The target was UPF0311 protein A2W34_03025, from unclassified Chloroflexota.

Target sequence: MDEPRFEPLFDMKVELEPPQMIGQTPQGNRQIFYVRSGTFEGPRMKGEVLPGGGDWFLLRPDNVGELDVRGTLKTHDDALIYATYRGIFSASQEAWEKIYRGDPVDRDQYYFYTAPMFQTSAPAYLWLNRILAVGIGSPVPGGVSYQVFALA

Starting minibinder sequence: SKEELLNRFYNALAYALSKFDDQEDIQEILEEAKKAMKEYADELISILKKSKNAKDILNEMRDFFKSKGKDKVAKKFDRLIAQ

The two are predicted to dock like this:
């Protein structure tokens, strides 16, 4: 049986604006988090997360958060990369309270993983159009951080 | 920083309120909280630091608005907390 292999792609940290609370809808608790700023750095690429993106986050009644993110990465050499990801951010009610307060929360108190995909026309980064990736998410005060790995 | 702490306060309050279905009351409370963040930043940061959970922040904010003569806003908290 073949086993999946993952190689480091980059680490990313994102600062978010406070949520726009759409609130309880028939679809769930809708919250929109716009990107304020961010950075990413890895073995093959580094740069900034541009403003204008966001997470159209849905917090379900069973305390599972569904991420729906779109954003733009700008590399240090001025390439533009479209990044989009879905993800699952699951935690107990008590853990969610800590997360929203910005209090420390242990890694074993939540499940936070994403499936990023990329699009770009930049010659140096065309390989991004041909990979699948996973992200390991962590809440931080005022935002989120990710360790992103490419499926090898 | 003071801005970071105020954002954490707002996130905590918004989360605590997001559990309820009373959207008009929730939006009015959030709007009043944004106004208060401009004028009473230190008091709201103190509320964040004293609060341990959603129940605490709701109770503290009700008392805060009552202390500022915002009785109609405080009553909205009473209705939500009673659920």
């Amino acid at each position: 049986m073949d086993e999946p292999r993952f190689e480091p792609l980059f680490d990313m940290k994102v600062e978010l604006e406070p949520p726009q609370m759409i609130g309880q809808t028939p679809q769930g608790n809708r919250q929109i988090f716009y990107v304020r700023s961010g950075t990413f750095e890895g073995p093959r690429m580094k740069g900034e997360v541009l403003p204008g993106g966001g997470d159209w986050f849905l917090l379900r009644p069973d305390n599972v958060g569904e991420l729906d993110v779109r954003g733009t990465l700008k590399t240090h050499d001025d390439a533009l990369i479209y990044a989009t990801y879905r993800g699952i951010f699951s935690a107990s009610q008590e853990a969610w309270e800590k997360i929203y307060r910005g209090d420390p929360v242990d890694r074993d108190q939540y499940y936070f993983y994403t499936a990023p995909m990329f699009q770009t026309s930049a010659p140096a980064y065309l390989w991004l159009n041909r990979i699948l990736a996973v992200g390991i998410g962590s809440p931080v005060p005022g935002g989120v951080s990710y360790q992103v790995f490419a499926l090898a | 920083s003071k801005e970071e702490l105020l954002n954490r306060f707002y996130n905590a309050l918004a989360y605590a309120l997001s559990k309820f279905d009373d959207q008009e009351d929730i939006q009015e409370i959030l709007e009043e909280a944004k106004k208060a963040m401009k004028e009473y930043a230190d008091e709201l940061i103190s509320i964040l630091k004293k609060s341990k959970n959603a129940k605490d922040i709701l109770n503290e904010m009700r008392d805060f608005f009552k202390s500022k003569g915002k009785d109609k806003v405080a009553k909205k908290f009473d209705r939500l907390i009673a659920q």

Every structure and outcome here was computed by a predictive model, and nothing was measured in a laboratory.

The first mutant changed binder alanine 54 to leucine in helix 4, where the alanine had only grazed the target's Glu97. Predicted affinity was essentially unchanged, and the starting design remained the running best. Leucine packed against target Glu97 and Arg101, but contacts with the target's Pro18 and Met21 were lost elsewhere, perhaps offsetting any benefit.

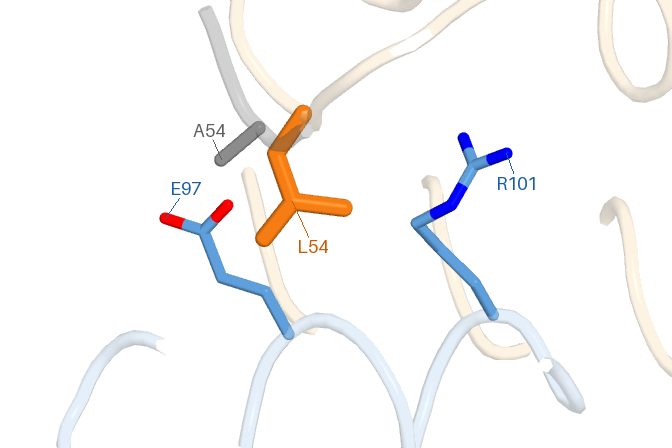
Binder alanine 54 (gray) to leucine (orange), with target Glu97 and Arg101 in blue. Each close-up shows one of several predicted models, with close polar atoms joined by dashes; the text counts only contacts that most of the models share.

The substitution of lysine 52 to arginine altered a binder loop residue that brushed target Arg101. The modelled interface held steady, and lysine stayed. Arginine kept the same charge and made equally marginal contact.

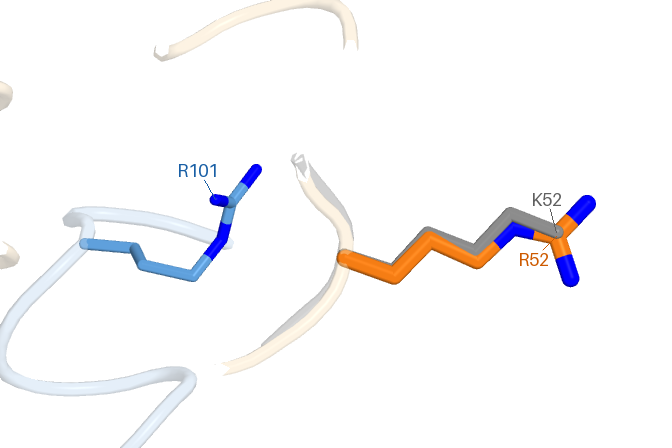
Lysine 52 to arginine, beside target Arg101.

A double mutant combined arginine 8 to lysine in helix 1 with leucine 48 to methionine in helix 3. Binder Arg8 had engaged the target through a hydrogen bond to the Arg101 backbone, packing against Gly102 and a salt bridge to Asp103, while binder Leu48 only skimmed Arg101. The pair brought a large predicted loss and was dropped. Both new residues made just glancing contact. Lysine probably could not reproduce the reach and hydrogen bonding of arginine's guanidinium group, although neither substitution was tested alone.

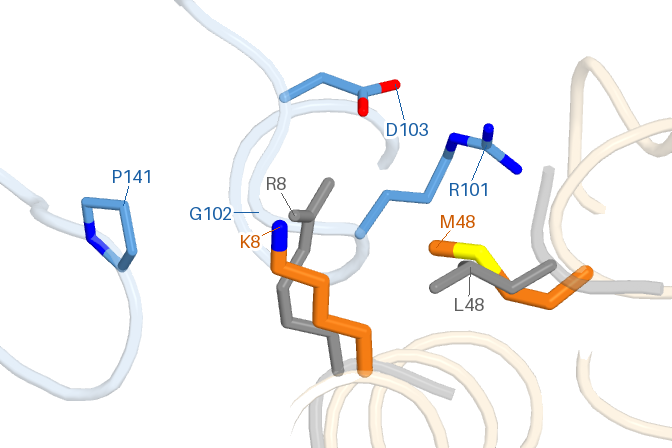
Arginine 8 to lysine and leucine 48 to methionine, with target Arg101, Gly102, Asp103 and Pro141.

Changing arginine 8 to tryptophan alone tested the same contacts with target residues 101 to 103. Predicted affinity decreased sharply. Tryptophan lay against target Tyr100, Arg101, Gly102 and Pro141, but formed neither the hydrogen bond nor the salt bridge. Broader packing apparently could not replace those polar interactions.

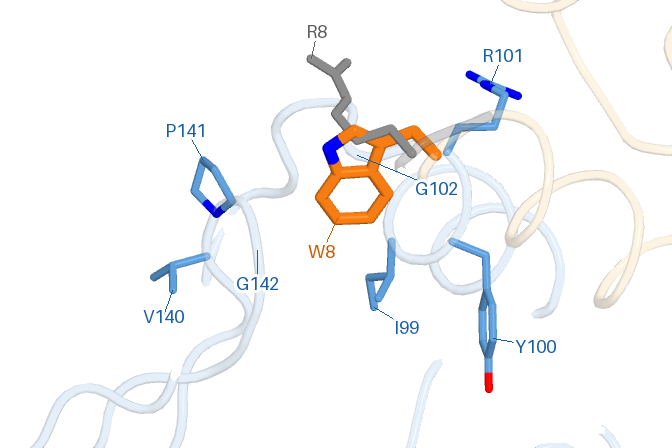
Arginine 8 to tryptophan, among target residues including Tyr100, Arg101, Gly102 and Pro141.

Next came asparagine 7 to aspartate, at a helix 1 position that rested on target Pro18. The modelled interface improved, and this mutant became the running best. Aspartate kept that packing and added a salt bridge to target Arg36, while binder Arg8 gained packing against target Arg101. The likely advantage was a complementary charge with almost no change in shape.

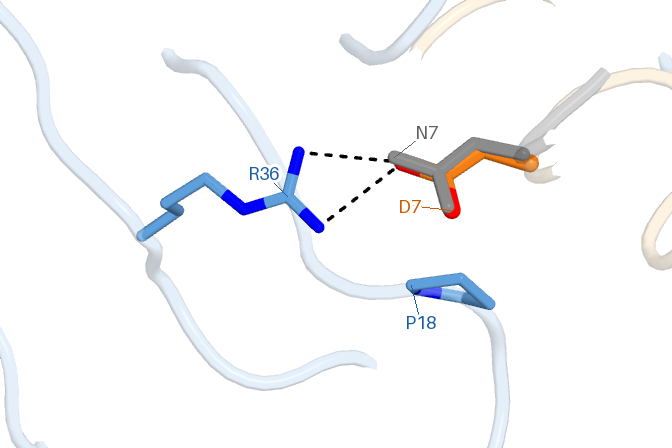
Asparagine 7 to aspartate, with target Pro18 and Arg36.

On that background, alanine 54 to serine revisited the methyl group that grazed target Glu97. The result was a predicted gain, and serine was carried forward. It hydrogen-bonded to Glu97 through both backbone and side chain. Among several shifts elsewhere, binder Lys19 gained a salt bridge to the same glutamate. Since leucine had made little difference, a small hydrogen-bond donor seemed to suit this acidic neighbour better than added bulk.

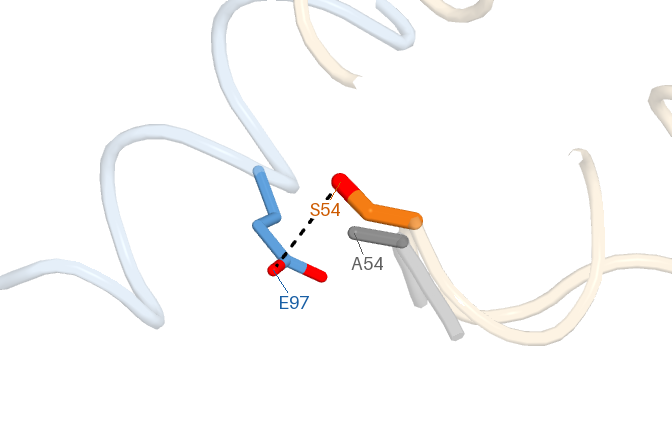
Alanine 54 to serine, beside target Glu97.

Phenylalanine 20 to leucine changed a binder loop residue in faint contact with target Gln24. By the model, this mutant was less likely to bind, and it was set aside. Leucine's contact was just as faint, but binder Asp7 and Ala14 lost their packing on target Pro18 and Met21, and binder Ser18 lost its backbone hydrogen bond to Gln24. The ring may have helped position helix 1 indirectly.

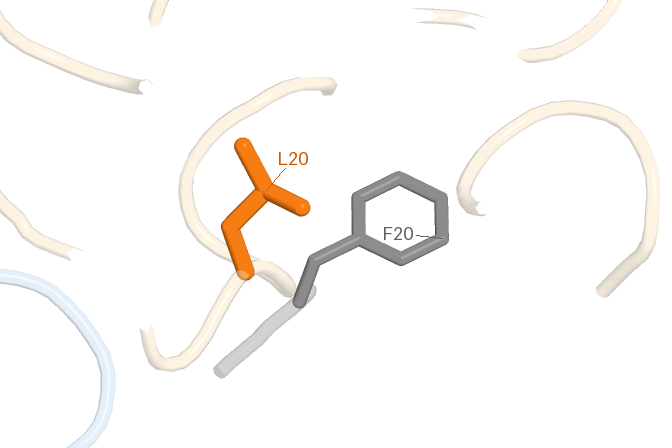
Phenylalanine 20 to leucine, with no target residue near enough to show.

Another mutant joined aspartate 21 to asparagine, in the same loop, with serine 46 to alanine in helix 3. The aspartate had scarcely reached target Gln24, and the serine had no lasting target contact. Predicted affinity stayed about level, so neither substitution was kept. Asparagine settled against Gln24 to no evident benefit, and alanine remained outside the interface.

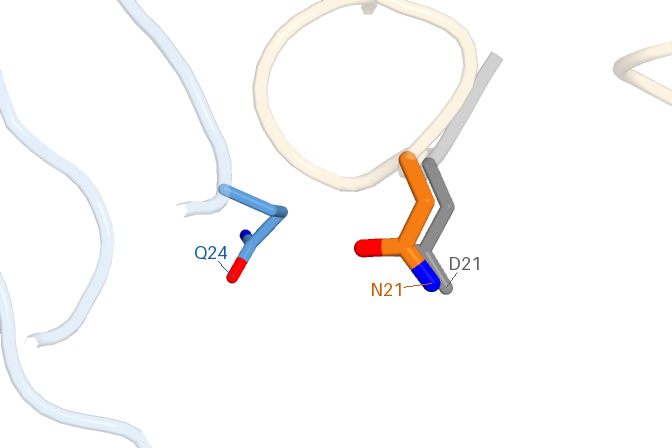
Aspartate 21 to asparagine, beside target Gln24.

Alanine 41 to proline altered a helix 3 position with no regular partner on the target. The modelled interface was much the same, and alanine was retained. Proline found no partner either, and its usual tendency to disrupt helices carried no apparent penalty here.

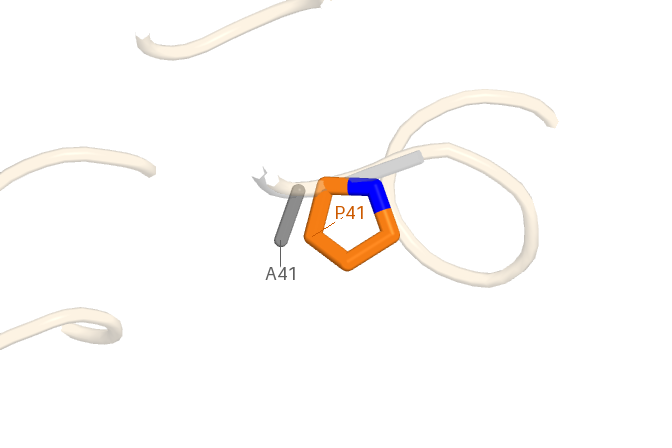
Alanine 41 to proline, with no target residue close enough to appear.

In helix 2, glutamine 27 to aspartate replaced a side chain that hydrogen-bonded to the backbone of target Met21. The modelled interface deteriorated. Aspartate hardly reached Met21, and other contacts rearranged, including those of binder Ser18. Being shorter and lacking an amide donor, aspartate was probably unable to maintain the link to the backbone.

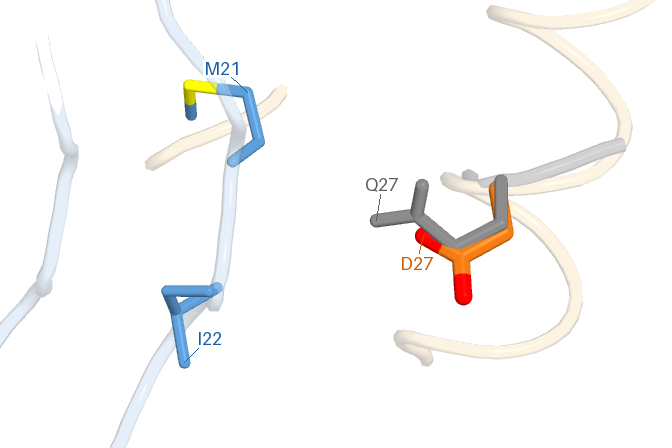
Glutamine 27 to aspartate, with target Met21 and Ile22.

Tyrosine 15 to asparagine changed a helix 1 residue that lay against target Glu97 and Tyr100. The model judged this mutant far less likely to bind. Asparagine retained only the Tyr100 packing, and binder Leu48 lost a backbone hydrogen bond to target Arg101. A small polar side chain presumably left too much of this surface uncovered.

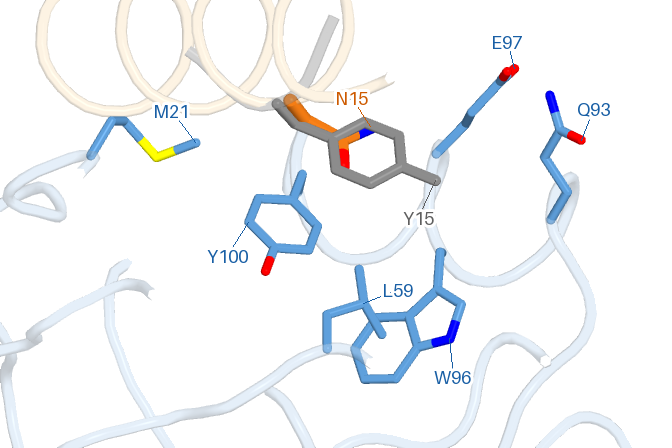
Tyrosine 15 to asparagine, among target residues including Trp96, Glu97 and Tyr100.

Near the start of helix 1, glutamate 4 to histidine replaced a residue that lightly touched target Pro141. There was no appreciable predicted gain or loss, and the running best stood. Histidine formed a hydrogen bond to target Glu15, which apparently added little.

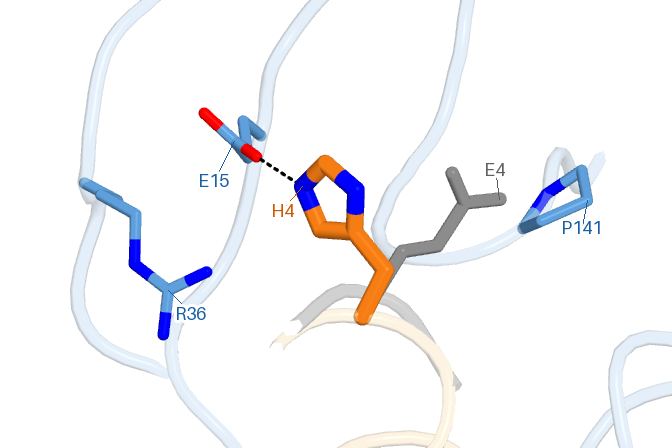
Glutamate 4 to histidine, with target Glu15, Arg36 and Pro141.

Tyrosine 15 to leucine returned to the ring packed against target Glu97 and Tyr100. Predicted affinity decreased, though less than with asparagine. Leucine contacted both residues as well as target Trp96, but the salt bridge from binder Lys19 to Glu97 disappeared. Hydrophobic bulk seemed to do part of tyrosine's job, with the ring or its hydroxyl supplying the rest.

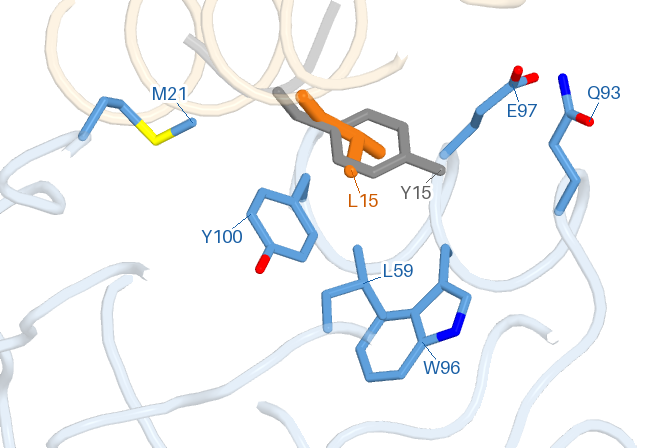
Tyrosine 15 to leucine, among target residues including Trp96, Glu97 and Tyr100.

Glutamate 4 to leucine was then paired with alanine 12 to tryptophan, both in helix 1. The glutamate had brushed target Pro141, and the alanine had sat against target Arg101. The outcome was a predicted loss. Leucine nevertheless packed against Pro141, while tryptophan hydrogen-bonded to target Glu97 and leaned on Tyr100 and Arg101. These added contacts did not explain the result, and neither substitution could be blamed individually.

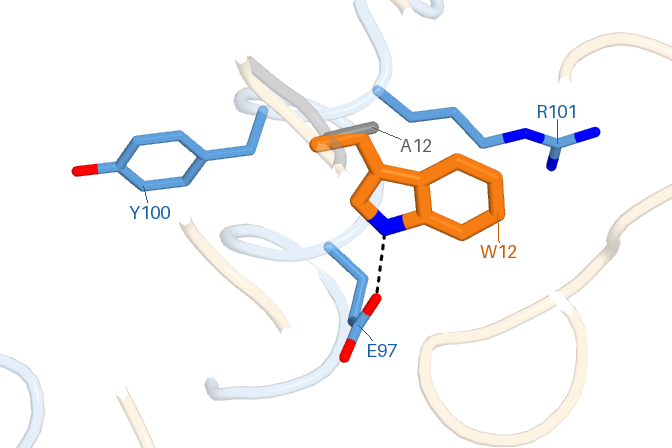
Alanine 12 to tryptophan, with target Glu97, Tyr100 and Arg101.

Also in helix 1, glutamate 3 to proline accompanied asparagine 11 to threonine. In the running best, the glutamate made only slight contact with target Arg36, as did the asparagine with target Pro18, Pro19 and Tyr100. Predicted affinity increased, and both substitutions entered the running best. Proline had no persistent target contact, whereas threonine packed against Pro19 and Tyr100. Its methyl group may have suited those rings, and proline is often tolerated in a helix's first turn, but their contributions were not separated.

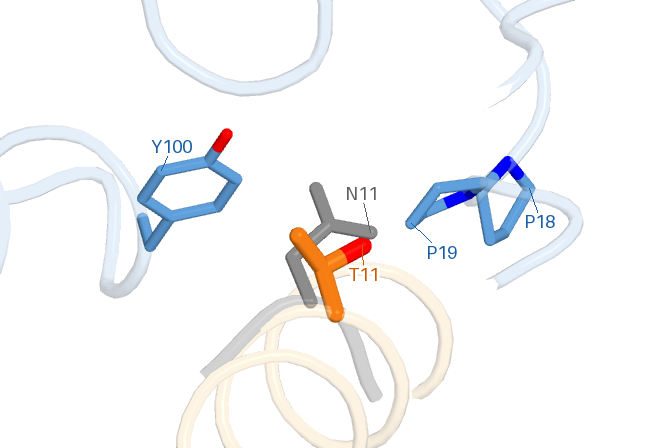
Asparagine 11 to threonine, with target Pro18, Pro19 and Tyr100.

Arginine 8 to tyrosine was combined with serine 18 to aspartate, further along helix 1. The arginine had still held target Arg101, Gly102 and Asp103. The serine had packed against target Met21 and hydrogen-bonded to target Asn29 and, through its own backbone, Gln24. The modelled interface deteriorated greatly, and the pair was discarded. Tyrosine packed against Arg101 and Gly102 and bonded to the backbone of target Gly142, but offered Asp103 no salt bridge. Aspartate bonded to Gln24 and Asn29 but gave up the Met21 packing, and the salt bridges of binder Asp7 and Lys19 also vanished. Losing arginine probably contributed, as the tryptophan mutant suggested, though aspartate's share remained unknown.

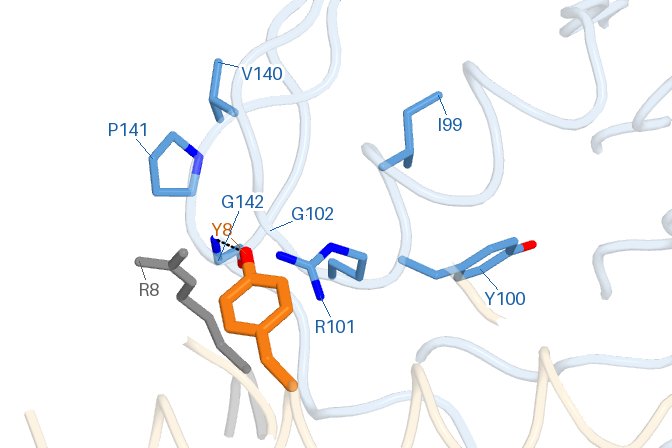
Arginine 8 to tyrosine, among target residues including Arg101, Gly102 and Gly142.

The best design overall carried glutamate 3 to proline, asparagine 7 to aspartate, asparagine 11 to threonine and alanine 54 to serine. By the model, it was far more likely to bind than the starting design, and its interface was predicted with confidence.

Final sequence: SKPELLDRFYTALAYALSKFDDQEDIQEILEEAKKAMKEYADELISILKKSKNSKDILNEMRDFFKSKGKDKVAKKFDRLIAQ

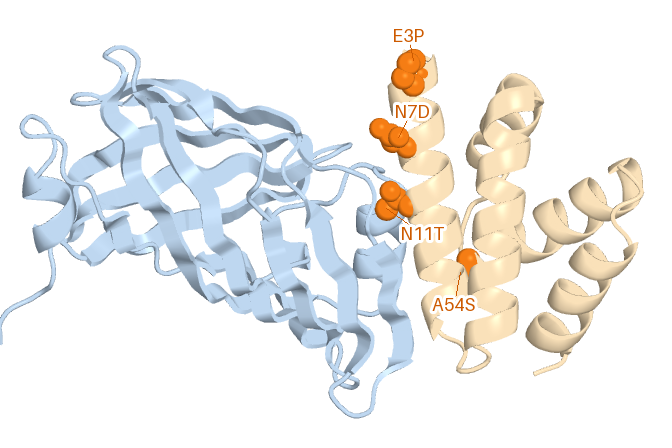
The final complex, with the target pale blue, the binder pale orange and the substituted side chains as orange spheres.

The predictions favored a binder whose helix 1 carried most of the interface. They most strongly favored arginine at position 8, joining the target's Arg101 backbone and Asp103, and tyrosine at position 15, covering target Glu97 and Tyr100. They also preferred an acidic residue at position 7 facing target Arg36 and, in helix 4, a small hydrogen-bond donor at position 54 facing Glu97. Threonine at position 11, against target Pro19 and Tyr100, was favored in company with proline at position 3. Binder Gln27, long enough to reach the target's Met21 backbone, and binder Phe20, a possible indirect support, were both worth keeping.

The changes to avoid, by the model, were replacing binder Arg8, shrinking the side chains at positions 15, 20 or 27, and combining leucine at position 4 with tryptophan at position 12. Extra contact from larger side chains gave no predicted gain, and the favored substitutions instead matched charge, hydrogen bonding or local packing with little change in size.